A nanobody against an antitoxin

An asparagine in a loop of the target, an antitoxin, lay within reach of all three binding loops of the starting nanobody. The helices around it presented a mixture of hydrophobic and charged side chains. All structures and binding effects described here came from computation rather than experiment.

Target sequence: MNDFRKRITTNPNILTGKPTVAGTRIPVELILKKLAQNTSIDEILSDFPRLTRKDVQAAILYAEKLVEEQVTVH

Starting nanobody: EVQLVESGGGLVQAGGSLRLSCAASGFEVGLNIMGWYRQAPGKQRVVVASINVLGKLTYPDSVKGRFTISRDNAKNTVYLQMNSLKPEDTAVYYCAKIISSKTGLAHWGQGTQVTVSS

The two are predicted to dock like this:
Amino acid sequence: MNDFRKRITTNPNILTGKPTVAGTRIPVELILKKLAQNTSIDEILSDFPRLTRKDVQAAILYAEKLVEEQVTVH
Amino acid sequence: EVQLVESGGGLVQAGGSLRLSCAASGFEVGLNIMGWYRQAPGKQRVVVASINVLGKLTYPDSVKGRFTISRDNAKNTVYLQMNSLKPEDTAVYYCAKIISSKTGLAHWGQGTQVTVSS
């Protein structure tokens, strides 16, 4: 389940380097915001047909890893 | 194919506890909004617990502090721990996978009967 690095990219030419799903302009933060607002995964995939369930899972794992790294960087 | 199978219902005395289980297949419980609903005879089915993808738990006031929803993603199972049961909790309890939060469309299990005697 640590395969999010293939699915999440940062490119300075895409949304000023915000993390996005690879091959899209869909930012990780948008996916997380929708999940927090109780948008179902079926609704997210319907609204963004280029996404897969694994892409949504990758967005969650990416955010979890960033939180973990902030705690341990010091 | 989406399947939801509830278990753990039964007869219990007031003040007692029960733990309901919902075994899911055909989807991942951890990537879906999951809920427990109940329906008493002649009444509408109502929500008693929900858990969203990020783990936020929601309960109506009628069960808050007595009921706890949880999930085990490895077992693909959702639970409802029901404590301090009252006769008013008597109902058929359903597990649900939410398809649309806006419309309330969901996949439902067959339900499990909970009967609380006074």

That asparagine was N38, numbering sequentially along each chain rather than by an antibody scheme. In the binder's CDR1, L31 rested against target I41 and Q57, and I33 against target N38 and S40. In CDR2, N52 hydrogen-bonded to target N38, while V53 and L54 together covered target L35 and A36. In CDR3, K97 formed a salt bridge with target D42, and I99, S100 and S101 supplied hydrogen bonds to target S40, E43 and the N38 backbone. Each design was made from, and compared with, the best sequence so far, called the parent sequence.

(1) The first design combined G to S at position 30 in CDR1 with S to M at position 50 in CDR2. Neither original residue had a lasting contact with the target. The pair scored above the starting nanobody and became the parent sequence. Neither new residue engaged the target steadily either, so the contacts did not explain the gain or show which replacement caused it.

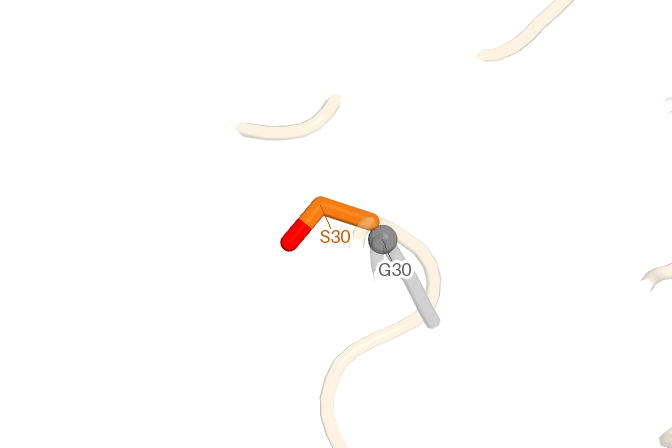
G to S at position 30, with the old residue gray and the new orange; target residues, blue in close-ups, were too distant to draw. Each close-up shows one of several predicted models, with close polar atoms joined by dashes; a bond that most other predictions lack is treated as absent in the text.

(2) N to L at position 52 came with S to T at position 100. N52 had hydrogen-bonded to target N38, and S100 to target E43. Predicted affinity decreased sharply, and both were dropped. The nanobody could no longer be placed reliably on the target. A leucine side chain cannot form hydrogen bonds, which offered a plausible cause, although the threonine could also have contributed.

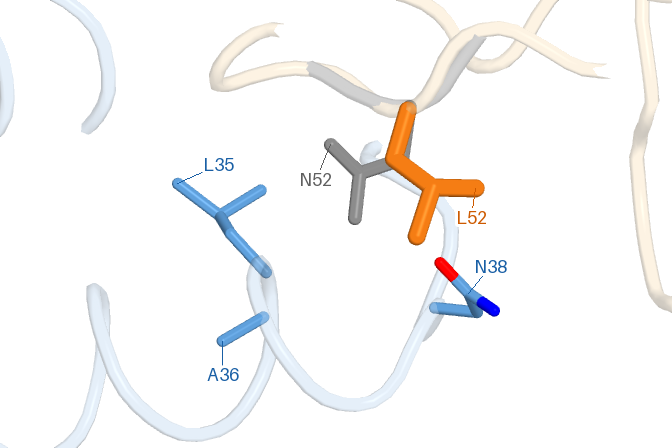
N to L at position 52, overlaid on the earlier pose beside target L35, A36 and N38.

(3) L to W at position 31 enlarged the side chain lying against target I41 and Q57. This design outperformed the parent sequence in silico and took its place. W31 kept those neighbours and also reached target I60 and L61, suggesting that the broad indole covered hydrophobic helix surface beyond the reach of leucine. Elsewhere, binder V53 met target I41 and binder K56 hydrogen-bonded to the target A36 backbone, while binder K97 lost its salt bridge.

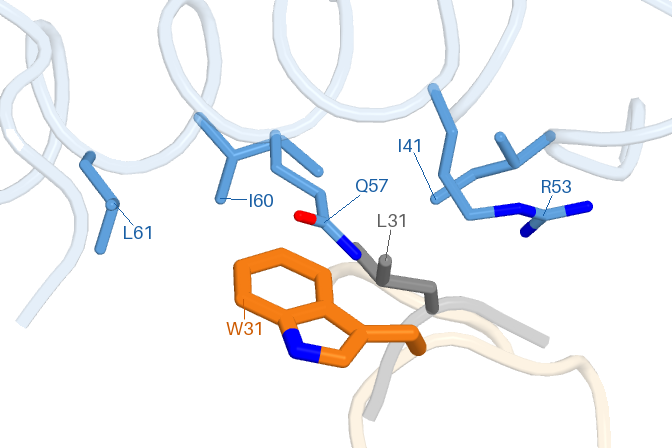
L to W at position 31, with target I41, R53, Q57, I60 and L61.

(4) I to Q at position 33 was paired with S to N at position 100. I33 had sat against target N38 and S40, and S100 had hydrogen-bonded to target E43. The result was a much poorer predicted binder and was set aside. Q33 bonded to the target N38 backbone, N100 touched target E43 without a hydrogen bond, and binder W31 left target I41. The new bond apparently did not repay what was lost.

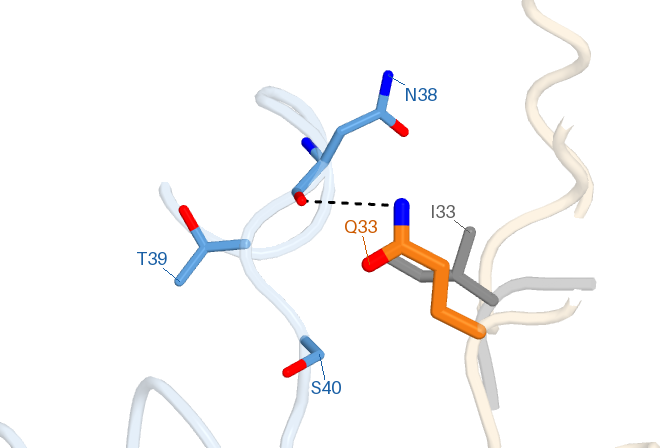
I to Q at position 33, beside target N38, T39 and S40.

(5) I to V at position 99 shortened a CDR3 residue whose backbone hydrogen-bonded to target S40. Predicted affinity was essentially unchanged, and I99 stayed. Valine made the same bond, as expected for a main-chain interaction, so the extra carbon of isoleucine probably added little.

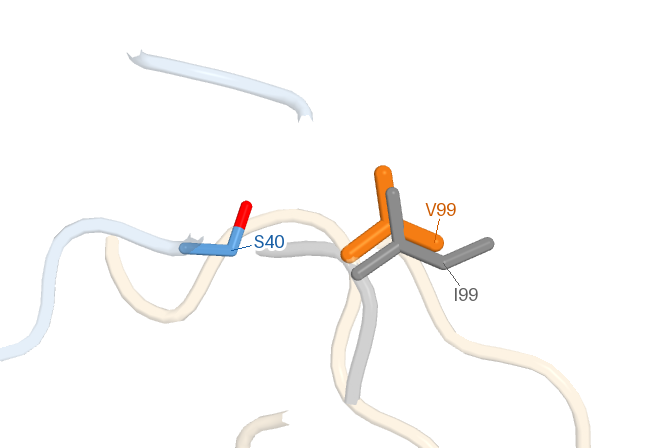
I to V at position 99, beside target S40.

(6) T to N at position 58 altered a CDR2 residue that only grazed target N38. The design scored level with the parent sequence and was not adopted. N58 did form a hydrogen bond to target N38, but such a bond may gain little when it replaces bonds to water.

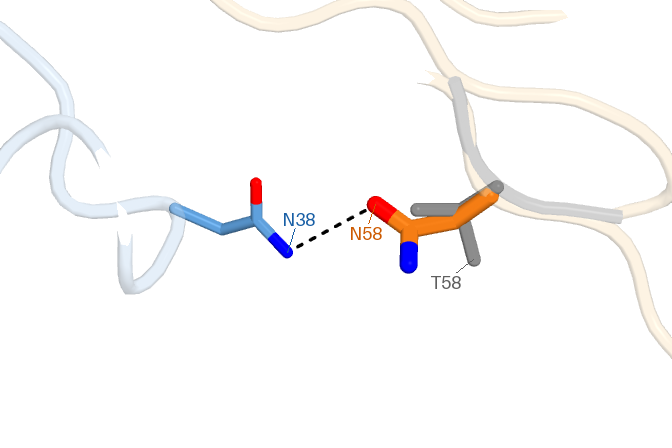
T to N at position 58, near target N38.

(7) L to M at position 54 accompanied S to K at position 100. L54 had covered target L35 and A36, while S100 had bonded to target E43. The combination scored far below the parent sequence and was discarded. M54 lay against target L32 and L35, and binder K56 lost its bond to the target A36 backbone. K100 touched target E43 but formed no salt bridge despite the opposite charges. Either the retreat from target A36 or the change at binder position 100 could have been responsible.

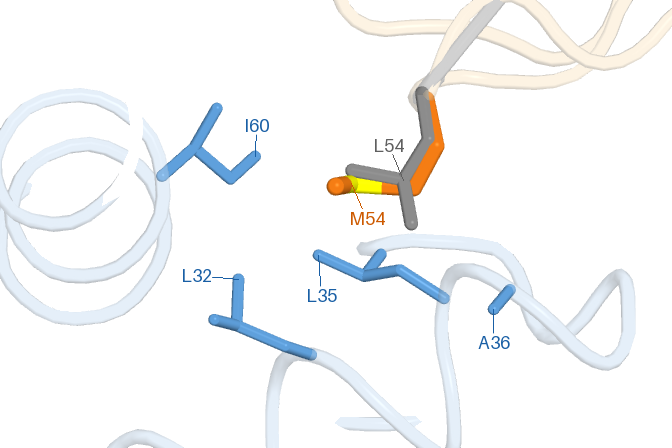
L to M at position 54, with target L32, L35, A36 and I60.

(8) I to N at position 33 and L to V at position 54 were made together. The isoleucine had contacted target N38 and S40, and the leucine target L35 and A36. This design underperformed by a wide margin in silico, and neither replacement was kept. N33 still met target S40 and bonded to the target N38 backbone, but binder S101 lost its own bond to that backbone. V54 reached only target L35, and binder S100 settled against target E43. Reduced hydrophobic coverage at either replaced position was a possible cause.

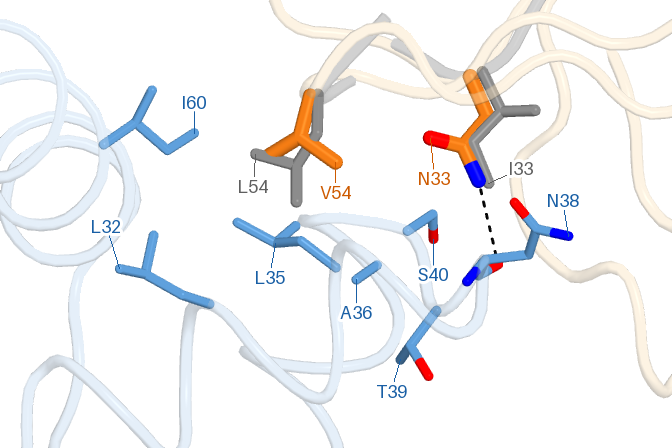
I to N at position 33 and L to V at position 54, with target residues including L35, A36, N38 and S40.

(9) W to L at position 31 was combined with V to T at position 53. W31 had spanned target I41, Q57, I60 and L61, and V53 had touched target L35 and I41. A large decrease in predicted affinity followed, leaving the parent sequence in place. L31 retained only target Q57, and T53 only target L35. Binder N52 and K56 lost hydrogen bonds to the target backbone at L35 and A36, although binder K97 regained its salt bridge. A smaller side chain and a more polar one together probably loosened the hydrophobic contact.

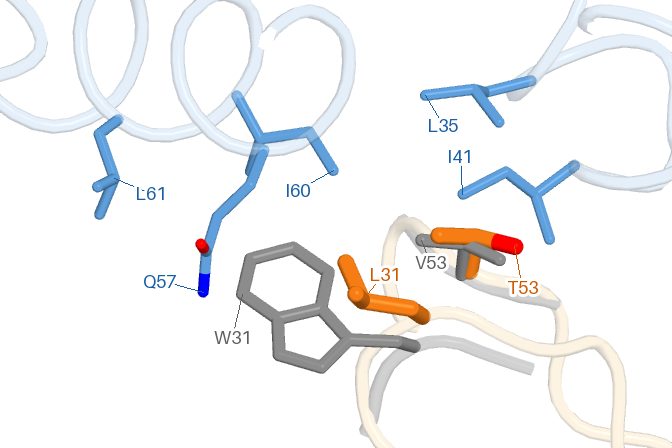
W to L at position 31 and V to T at position 53, with target L35, I41, Q57, I60 and L61.

(10) I to L at position 33 moved the branch point of the side chain resting on target N38 and S40. Predicted affinity increased, and this design became the parent sequence. L33 had the same neighbours, but binder T58 now hydrogen-bonded to target N38 and binder K97 recovered its salt bridge with target D42, while binder W31 slipped off target I41. Leucine may have seated the target loop better while keeping the nonpolar character that glutamine and asparagine lacked.

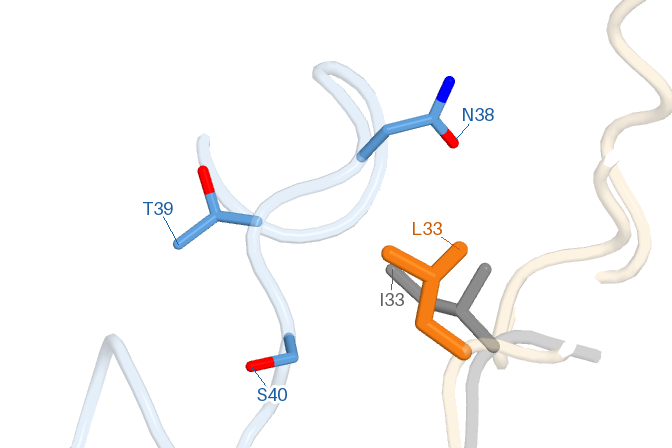
I to L at position 33, beside target N38, T39 and S40.

(11) S to N at position 100 was then made alone, replacing a serine that both leaned on and hydrogen-bonded to target E43. The design was an equivalent predicted binder, and S100 remained. N100 hardly reached target E43, so that bond appeared dispensable. This pointed toward Q33 as the main liability in design 4, though the parent sequence had since changed.

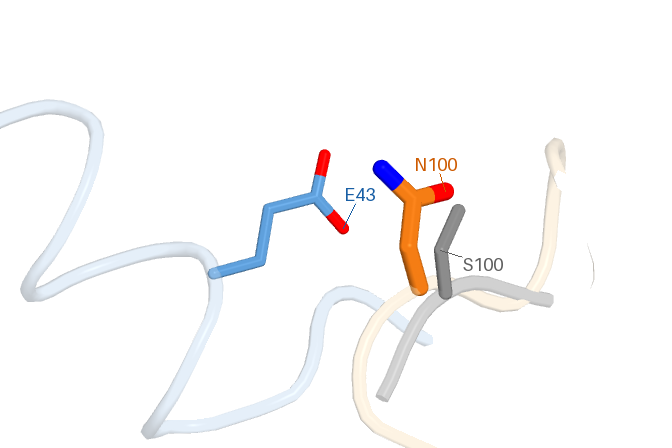
S to N at position 100, near target E43.

(12) S to R at position 101 put a long, positive side chain where serine had bonded to the target N38 backbone. It performed about as well as the parent sequence in silico and was not carried forward. R101 lay against target N38, and binder K102 gained salt bridges with target E43 and D47. These may have merely offset the lost bond, or been too exposed to water to add much.

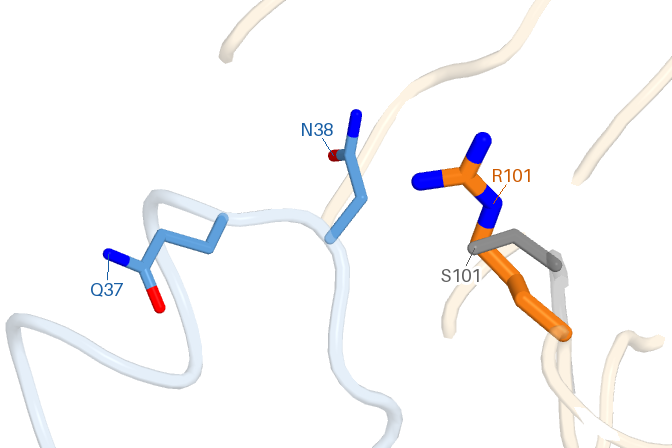
S to R at position 101, beside target Q37 and N38.

(13) W to L at position 31, this time alone, removed the ring lying across target Q57, I60 and L61. The design was a poorer predicted binder, so W31 was retained. Leucine touched only target Q57. This mirrored design 3 and supported the idea that tryptophan helped by reaching target I60 and L61.

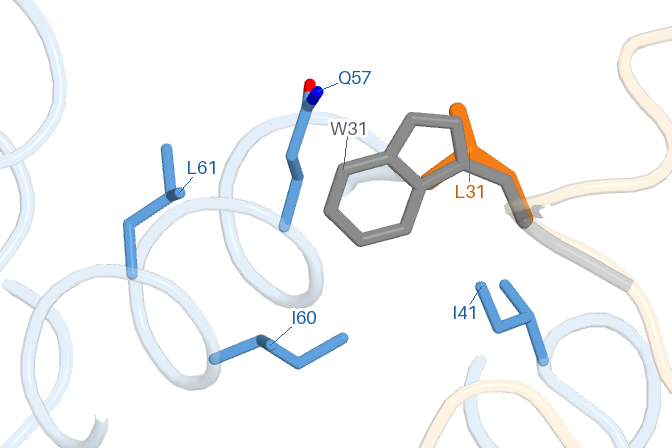
W to L at position 31, with target I41, Q57, I60 and L61.

(14) N to P at position 52 replaced a residue that hydrogen-bonded to target N38 and the target L35 backbone. The design scored far below the parent sequence and was dropped. No dependable binding arrangement emerged. Like leucine in design 2, proline lacked the side-chain amide, suggesting that this group helped position CDR2 on the target. Its ring might also have distorted the loop.

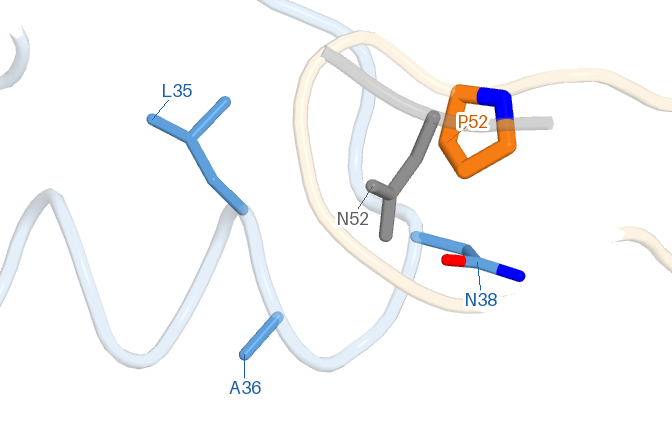
N to P at position 52, with target L35, A36 and N38.

(15) N to W at position 32 introduced a bulky ring where asparagine had only brushed target D42 and R53. Predicted affinity decreased steeply, and N32 stayed. The complex was too uncertain for new contacts to be read. Tryptophan may have crowded these charged target residues or changed the shape of CDR1, so sparse contact did not necessarily mean spare room.

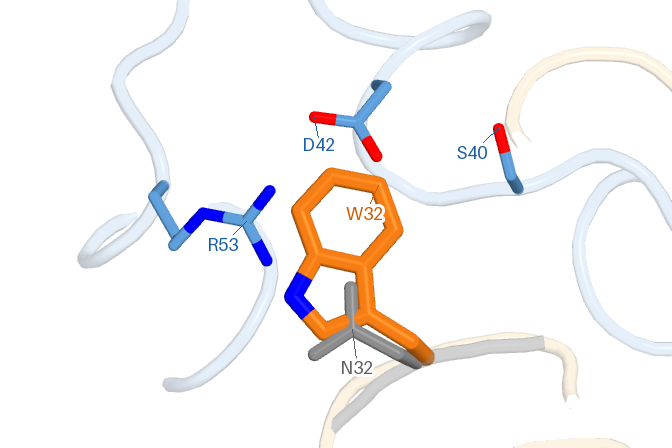
N to W at position 32, overlaid on the earlier pose beside target S40, D42 and R53.

(16) K to Y at position 97 exchanged the salt-bridge partner of target D42 for a neutral aromatic residue. There was no appreciable change in predicted affinity, and the parent sequence kept K97. Y97 rested against target D42 and hydrogen-bonded to it, while binder N32 gained a bond to target R53. These contacts seemed to compensate for the missing charge pair.

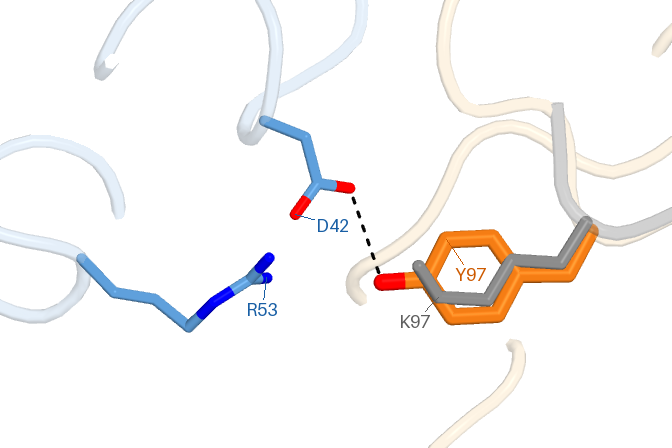
K to Y at position 97, with target D42 and R53.

(17) T to V at position 58 swapped a hydroxyl for a methyl in a residue that now hydrogen-bonded to target N38. The design underperformed in silico and was not kept. V58 scarcely met target N38, and binder L33 also lost contact with it. Because valine resembles threonine in shape, and asparagine had been tolerated earlier, the loss of a polar group was the likely reason.

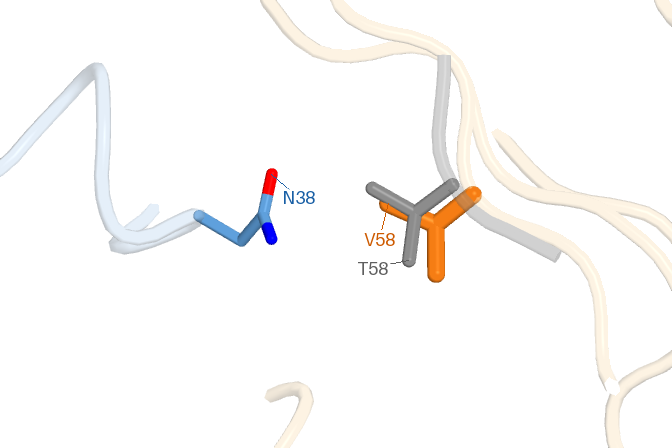
T to V at position 58, near target N38.

(18) S to Q at position 100 lengthened the residue that touched and hydrogen-bonded to target E43. It scored about the same as the parent sequence, which was retained. Q100 lay against target E43 without the bond, again suggesting that serine was not essential there.

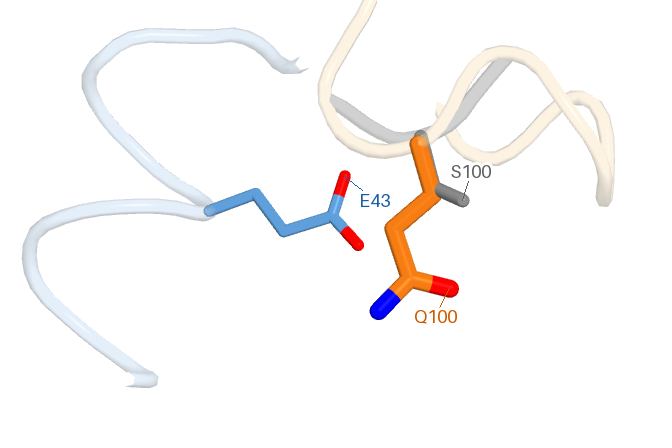
S to Q at position 100, near target E43.

The best sequence overall was design 10, carrying S30, W31, L33 and M50. It was a far better predicted binder than the starting nanobody, although its interface was modelled with only moderate confidence.

Final nanobody: EVQLVESGGGLVQAGGSLRLSCAASGFEVSWNLMGWYRQAPGKQRVVVAMINVLGKLTYPDSVKGRFTISRDNAKNTVYLQMNSLKPEDTAVYYCAKIISSKTGLAHWGQGTQVTVSS

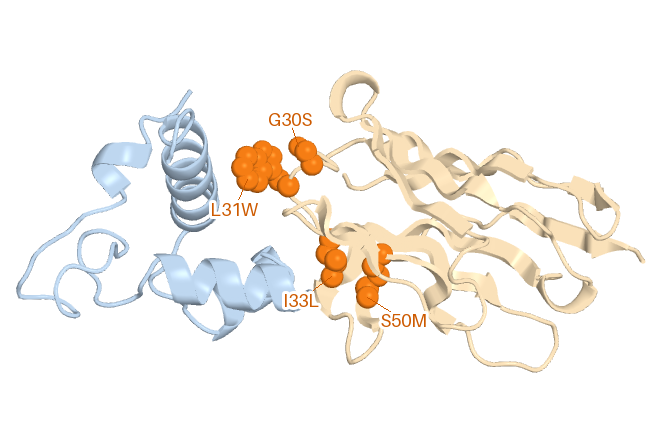
The whole final complex, with the target pale blue, the binder pale orange and side chains differing from the start as orange spheres.

Against the target's helices, the predictions favored hydrophobic coverage, with a large aromatic residue at binder position 31 reaching target I60 and L61. Binder V53 and L54 together covered target L35, A36 and I60, though they were only ever replaced alongside other positions. Around target N38, the preferred binder residues were leucine at 33, asparagine at 52 and a hydrogen-bonding side chain at 58. Binder S30 and M50 helped as a pair, for no evident reason.

CDR3 was more forgiving: the single replacements at binder positions 97, 99, 100 and 101 left predicted affinity about the same, even when salt bridges were added. The predictions argued against shrinking binder W31, placing a bulky ring at 32, removing the amide at 52 or making 58 nonpolar. Less certainly, because the evidence came from paired replacements, they also disfavored polar residues at binder positions 33 and 53, and side chains at 54 that gave up contact with target A36.